The chemical problem at this site on the flagellar protein FlgN from Bacillota is how to cover a long helical surface on which aromatic and aliphatic side chains lie among charged ones. A minibinder has to bury the hydrophobic groups while leaving the charges either a partner or access to water.

Target sequence: MVVDNLLTKLLEVSRHKEKLMNQMLHVSKQLADSSDDWESYEKYLGIRQKYIKEIDGLDQQLNMLKEKTVTFIGVSNWDGVKEFHPGMVEEIEQCWKLASKTAEESFELTEQSMIQVERNLKELQHNMKTLQSSKTGVTAYKKRIKQNSGYFLDKKK

Starting binder, 79 residues: NVIIALLLKLLESSDDDDDANYKEKEKVVEFAQQYREDAEWLARNMDDDDDDDDGAKKKKKIERWEKVGDALLEIIRAV

The predicted pose of the binder on its target:
Amino acid sequence: MVVDNLLTKLLEVSRHKEKLMNQMLHVSKQLADSSDDWESYEKYLGIRQKYIKEIDGLDQQLNMLKEKTVTFIGVSNWDGVKEFHPGMVEEIEQCWKLASKTAEESFELTEQSMIQVERNLKELQHNMKTLQSSKTGVTAYKKRIKQNSGYFLDKKK
Amino acid sequence: NVIIALLLKLLESSDDDDDANYKEKEKVVEFAQQYREDAEWLARNMDDDDDDDDGAKKKKKIERWEKVGDALLEIIRAV
């Protein structure tokens, strides 16, 4: 009776975590799409952070419920619970596996975005060096023009 | 990518000032840190198989995240 209540709650929290992970994957897909709208990007980052905090809260609940279940049955760890409740434990563990797979998908989308950012940053750094060199050359060129009294440019026409 | 577009805008407006540009730079730094923290959180929430090949790949991905994050912060500080 008490163990059945603990395992039922574990399953409910685990399904909730899986649901939040799936919702966060959709947000991660929005973040991975290129967007020029800064407000939308800021919005989706905020939404992802909200999901992260909610999932961390669910993980704290899962850890507490796992420890209570292990202690009540008198086994040494969570693997021991499966021997007494194989069907329920399998449902709970399937939720965890699916949540982890979804987190992997979200991570891969985030990694692909960061690879593109890295590439664009290297190009930006190169362009900044070229632009600074061009500014220096333009400044020196402007000084030469002033020293030559302007007729030098007309003569080259 | 919107982060790159914002950095380019900051470079073009380096002339002026100061309060508006400062707030935009802080936004970019905050977003870069947040993006990195989210990626690290996601990595912690993936299954960690004890396969030796997967361990080496994970270490390589972590190093990439560190390098990209450092490069982003360096550019933001230069802007």

All structures and binding outcomes here are predictions, with no affinity measurements behind them. Each candidate is made from the parent sequence, the best design so far. Substituted residues belong to the binder, and the partners they touch belong to the target.

The first candidate carries E74D in helix 3, where Glu74 only grazes target Gln125. Predicted binding is essentially unchanged, and the parent stays. Asp74 finds no steady partner, suggesting a peripheral position.

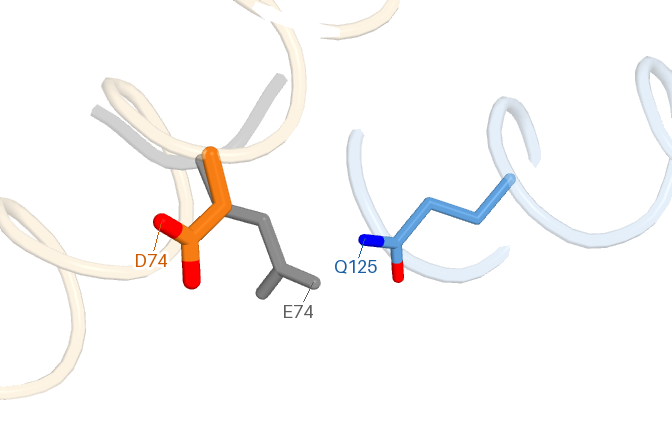
E74D near target Gln125, with the old side chain gray, the new one orange and target residues blue. Throughout, dashed lines are the polar contacts of just the one model drawn; the text follows the consensus of the predictions, so the two can differ.

Next come Y35N, K61R and W65V. Tyr35 in helix 2 lies against target Tyr41, Leu45, Thr110 and Met114. In helix 3, Lys61 touches Phe107 and pairs with Glu111, while Trp65 covers Thr110, Glu111 and Met114. This candidate is expected to be a much stronger binder and becomes the parent sequence. Asn35 hydrogen-bonds to Arg48, Arg61 forms salt bridges with Glu104 and Glu108, and Val65 fits against Phe107, Glu111 and Met114. Two large rings may have crowded the surface around Met114, although no substitution can be credited alone.

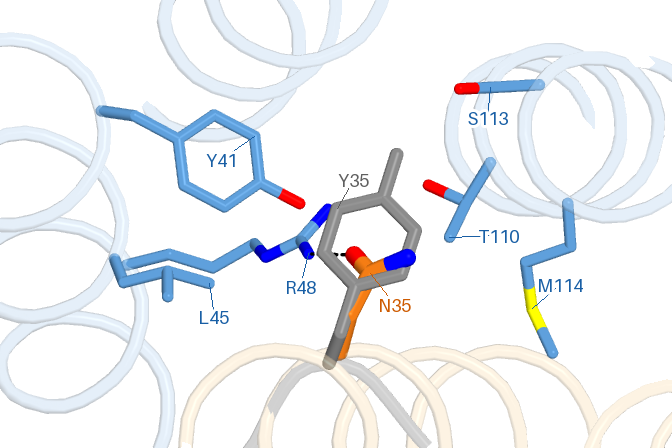
Y35N among target Tyr41, Leu45, Arg48 and Met114.

N1V, E12M and N35Y replace Asn1, which touches Val117, Glu12, which has no steady partner, and Asn35, which bonds to Arg48. The predicted effect is negative. Val1 makes only glancing contacts, Met12 reaches Lys146, and Tyr35 recovers its packing at the cost of the Arg48 bond. That fits a preference for a small polar residue at 35, without proving it.

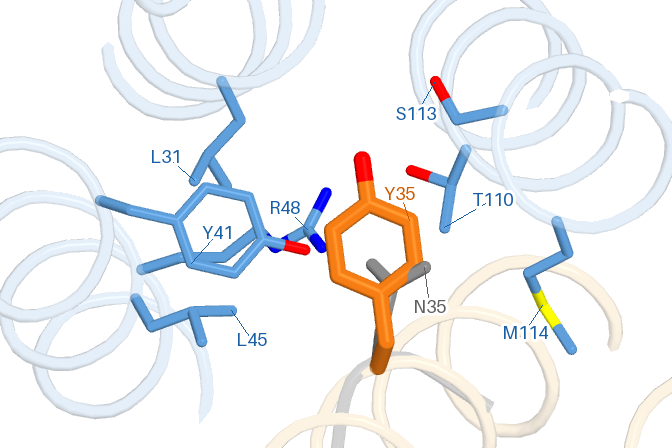
N35Y with target Tyr41, Arg48, Thr110 and Met114.

L42Y alters a helix 2 leucine resting on Ala103, Ser106 and Phe107. It is predicted to strengthen binding and is carried forward. Tyr42 keeps those neighbors and adds both packing and a hydrogen bond with Arg48. Tyrosine probably suits this boundary because its ring covers nonpolar surface while its hydroxyl meets the charge.

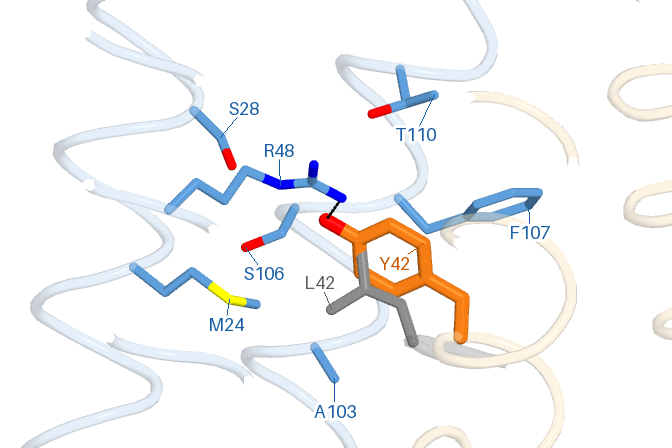
L42Y beside target Arg48, Ala103, Ser106 and Phe107.

L11K, E30N and M46L arrive together. Leu11 contacts Leu124, Glu30 sits near the like charge of target Glu42, and the loop residue Met46 covers Ala103, Glu104 and Phe107. The candidate is predicted to bind far worse. Lys11 gives up Leu124, Asn30 has no steady partner, and Leu46 keeps methionine's neighbors, but binder Asp47 loses a hydrogen bond to Ser100. Lost hydrophobic contact or a disturbed loop could outweigh any relief of repulsion.

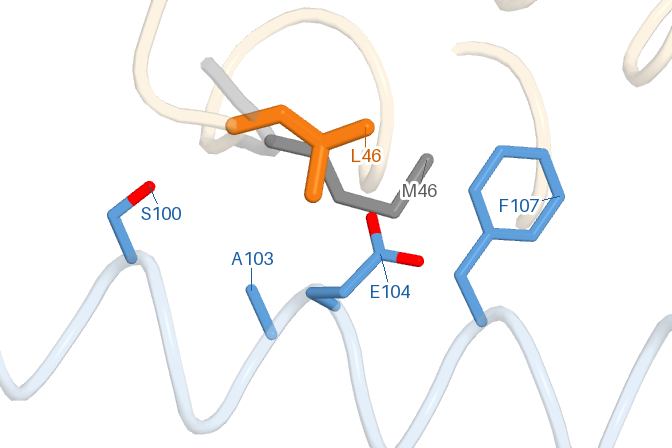
M46L near target Ser100, Ala103, Glu104 and Phe107.

M46L is also tried with L6Y and E12Q in helix 1, where Leu6 touches target Trp38 and Glu12 brushes Lys142. The predicted effect is strongly negative. Tyr6 and Leu46 keep the old partners and Gln12 has none, so the contacts explain little. Suspicion falls on the shared M46L, since branched leucine may fit less well than flexible methionine, but it is not tested alone.

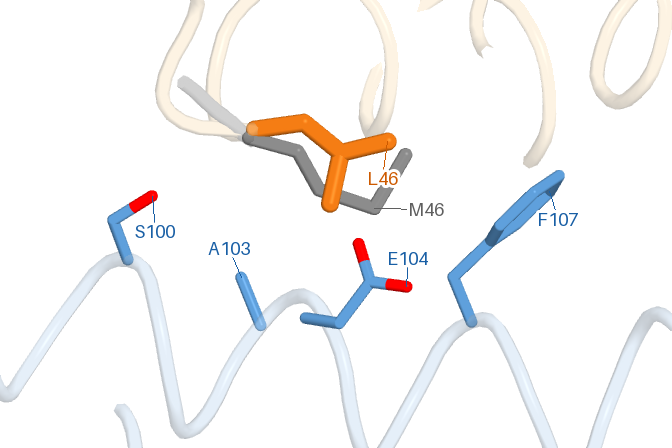
M46L in this candidate, with target Ala103, Glu104 and Phe107.

L11F, Y42F and I75V change Leu11 on Leu124, Tyr42 at Arg48, and Ile75 against Leu121, Leu124 and Gln125. A weaker binder is expected. Phe11 moves to Met128 and Lys142, and Val75 touches Leu121 and Lys122, so both leave Leu124. Phe42 still lies against Arg48 but lacks the hydroxyl to bond with it. Either loss could matter.

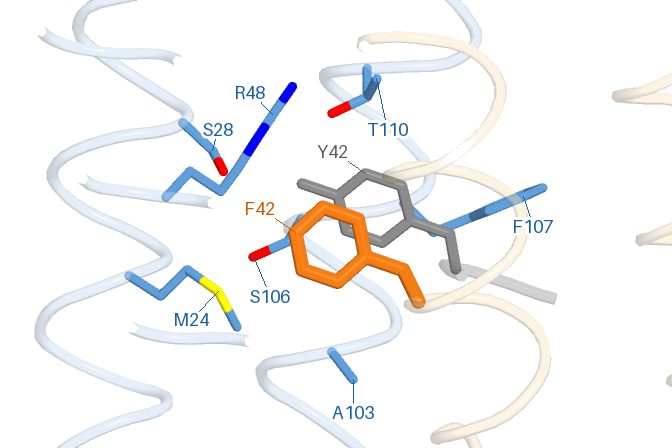
Y42F among target Met24, Arg48, Ser106 and Phe107.

I62A shortens a helix 3 residue that leans on Phe107. It is predicted to weaken binding. Ala62 hardly reaches the ring, binder Tyr42 loses its Arg48 bond, and binder Val65 leaves Glu111. Alanine may be too small to support the surrounding interface.

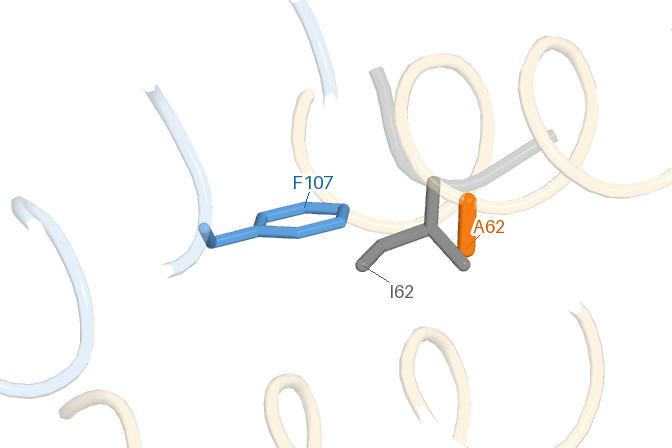
I62A next to target Phe107.

In the candidate with E24L, R61K and V68I, the outgoing Glu24 has no steady partner, Arg61 now pairs with Glu104 and Glu111, and Val68 contacts Met114, Val117 and Glu118. The set is predicted to bind worse. Leu24 stays unengaged and Ile68 keeps valine's neighbors. Lys61 retains its packing but neither salt bridge, a plausible cost even though binder Lys58 picks up Glu104.

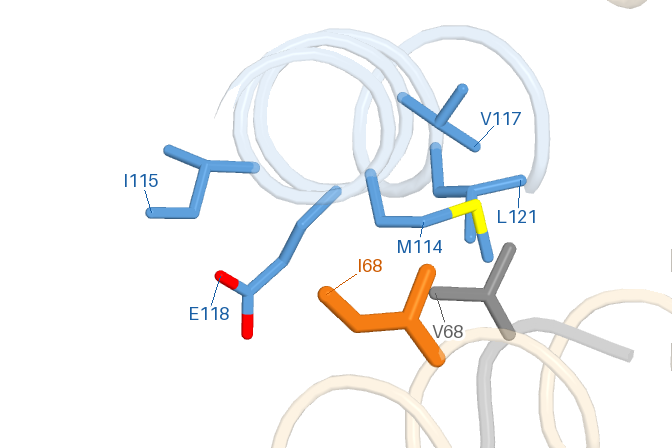
V68I against target Met114, Val117 and Glu118.

L11Q, W41T and N45F follow. Leu11 touches Leu124; Trp41 covers Met21, Met24, Ile52 and Ile55 and hydrogen-bonds to Asp56; Asn45 makes only light contacts nearby. The predicted effect is negative. Gln11 still meets Leu124, but Thr41 reaches only Ile52. Phe45 takes over tryptophan's hydrophobic patch, which suggests that covering it from the next helical turn may not be equivalent.

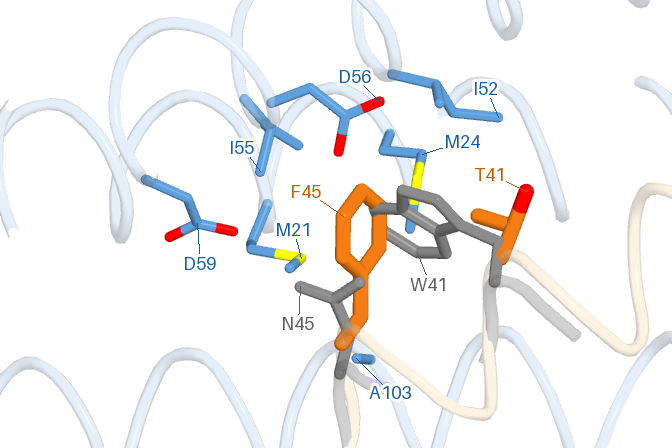
N45F and W41T with target Met21, Met24, Ile52 and Ile55.

L11I, Q34A and V65G affect all three helices. Leu11 meets Leu124, Gln34 touches target Leu45 and bonds to Gln49, and Val65 sits among Phe107, Glu111 and Met114. This is expected to be a weaker binder. Ile11 adds Met128, but Ala34 keeps only Leu45 and Gly65 makes no steady contact. Glycine removes packing and tends to destabilize helices, making it a likely contributor.

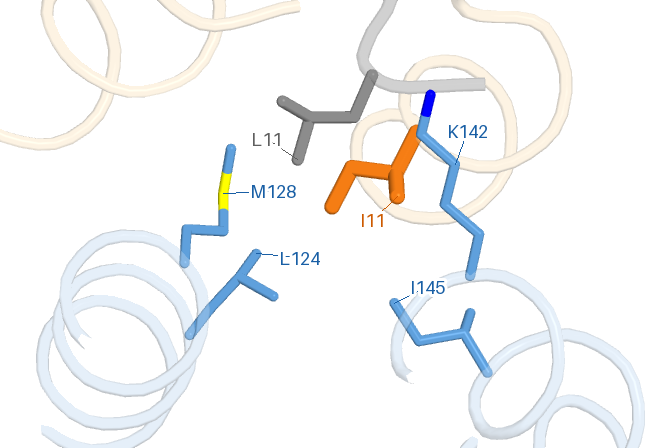
L11I near target Leu124 and Met128.

Q34G, I62L and V68I replace the same Gln34, along with Ile62 on Phe107 and Val68 on Met114, Val117 and Glu118. The predicted effect is about neutral, and the parent is retained. Gly34 and Leu62 lose their contacts, while Ile68 extends to Leu121. That gain may offset the losses, or those contacts may be dispensable.

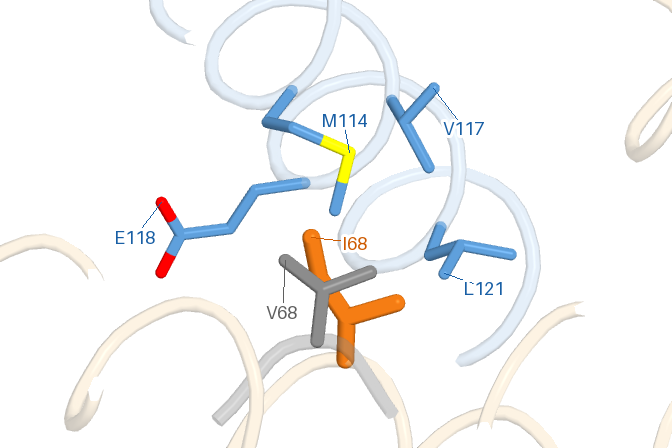
V68I with target Met114, Val117, Glu118 and Leu121.

Another candidate combines L7I, K27I and F31L. Leu7 skims Leu121, Lys27 lies along target Trp38, and Phe31 contacts target Trp38, Tyr41 and Met114. Together they are predicted to weaken binding. Ile7 settles on Leu121 and Ile27 keeps Trp38, but Leu31 holds only Tyr41. The broader phenyl ring probably spans this patch better.

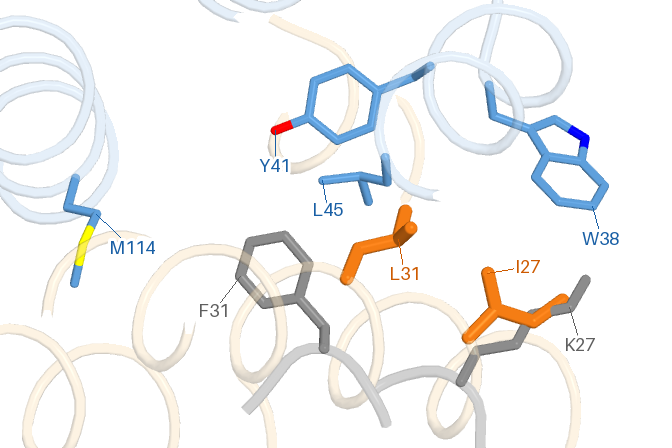
F31L and K27I beside target Trp38, Tyr41, Leu45 and Met114.

L7F, N45S and R64K alter the lightly engaged Leu7 and Asn45, plus Arg64, which touches Ile115 and pairs with Glu118. Binding is expected to stay about level, so the parent stands. Phe7 covers Leu121 and Leu124, Ser45 remains marginal, and Lys64 pairs with Glu111 instead. With binder Leu11 leaving Leu124, this looks like an exchange of comparable contacts.

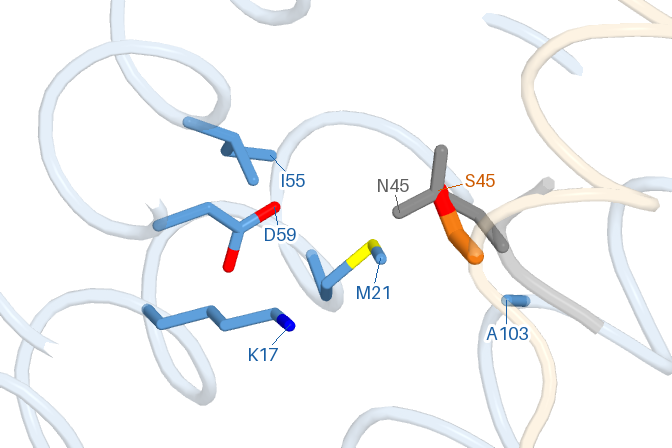
N45S near target Lys17, Met21 and Ala103.

Q34V, D47Y and R61D change three polar residues: Gln34 bonded to Gln49, Asp47 bonded to Ser100, and Arg61 paired with Glu104 and Glu111. The candidate is predicted to bind worse. Val34 keeps only Leu45, Tyr47 has no steady partner, and Asp61 keeps only Phe107. Besides the lost bonds, a carboxylate near two glutamates is likely to be repelled.

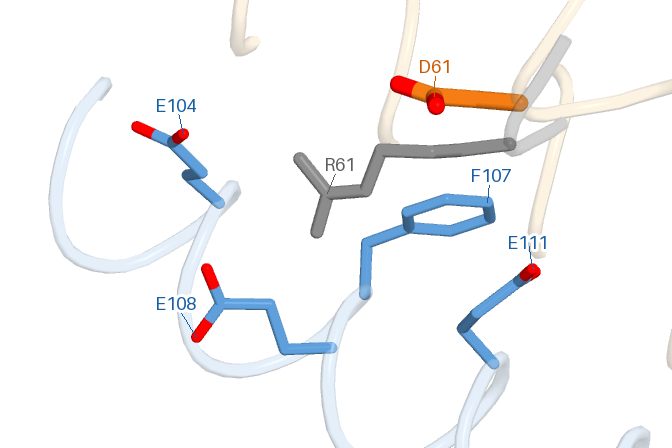
R61D among target Glu104, Phe107, Glu108 and Glu111.

E30L, D38F and W41F run along helix 2. Glu30 lies near target Glu42, Asp38 forms a salt bridge with Arg48, and Trp41 covers the Met21 patch and bonds to Asp56. The predicted effect is positive, and all three are kept. Leu30 contacts target Trp38, Glu42 and Leu45. Phe38 lies among Met24, Arg48, Ile52, Ser106, Phe107 and Thr110, and Phe41 preserves tryptophan's hydrophobic contacts. The binder shifts, and its Gln34 and Tyr42 lose their hydrogen bonds. Added burial and reduced repulsion plausibly outweigh the lost polar interactions, though the contributions cannot be separated.

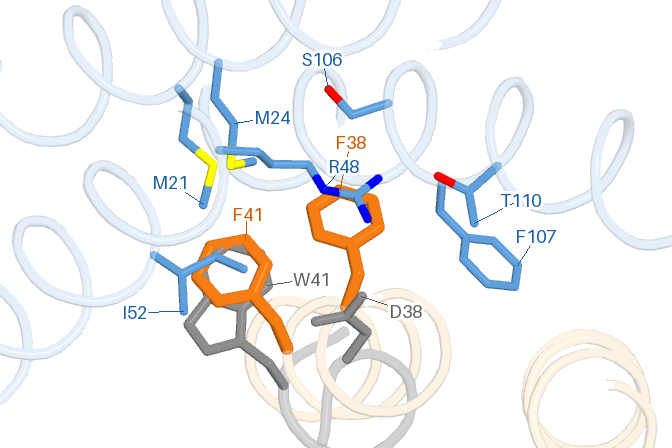
W41F and D38F with target Met21, Met24, Arg48, Ile52 and Phe107.

This last candidate is the best overall. It carries E30L, Y35N, D38F, W41F, L42Y, K61R and W65V, has a confidently modelled interface, and is predicted to bind far better than the start.

Final sequence: NVIIALLLKLLESSDDDDDANYKEKEKVVLFAQQNREFAEFYARNMDDDDDDDDGAKKKKRIERVEKVGDALLEIIRAV

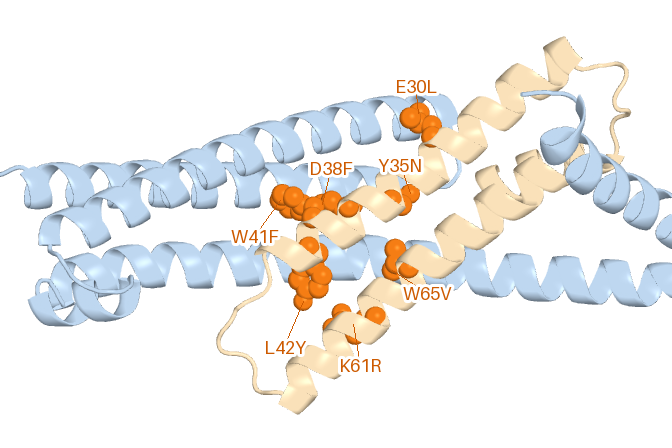
The final complex, with the target pale blue, the binder pale orange and side chains that differ from the start as orange spheres.

The predictions favor a binder whose helix 2 presents a largely hydrophobic face: Leu30 and Phe31 around target Trp38, and aromatic rings at 38, 41 and 42 across the surface from Met21 and Ile52 to Phe107. Of the retained substitutions, only L42Y is supported in isolation. Near target Met114, the preferred combination is smaller, with a hydrogen-bonding asparagine at 35 and a valine at 65. Helix 3 also supplies Arg61 for the target's glutamates and an aliphatic residue larger than alanine at 62, while the loop does best keeping Met46 and Asp47. Judging from grouped substitutions, the things to avoid are large rings at 35 and 65, glycine at 65, loss of the rings at 31 or 41, and acidic side chains at 30 or 61, where they face the target's own negative charges.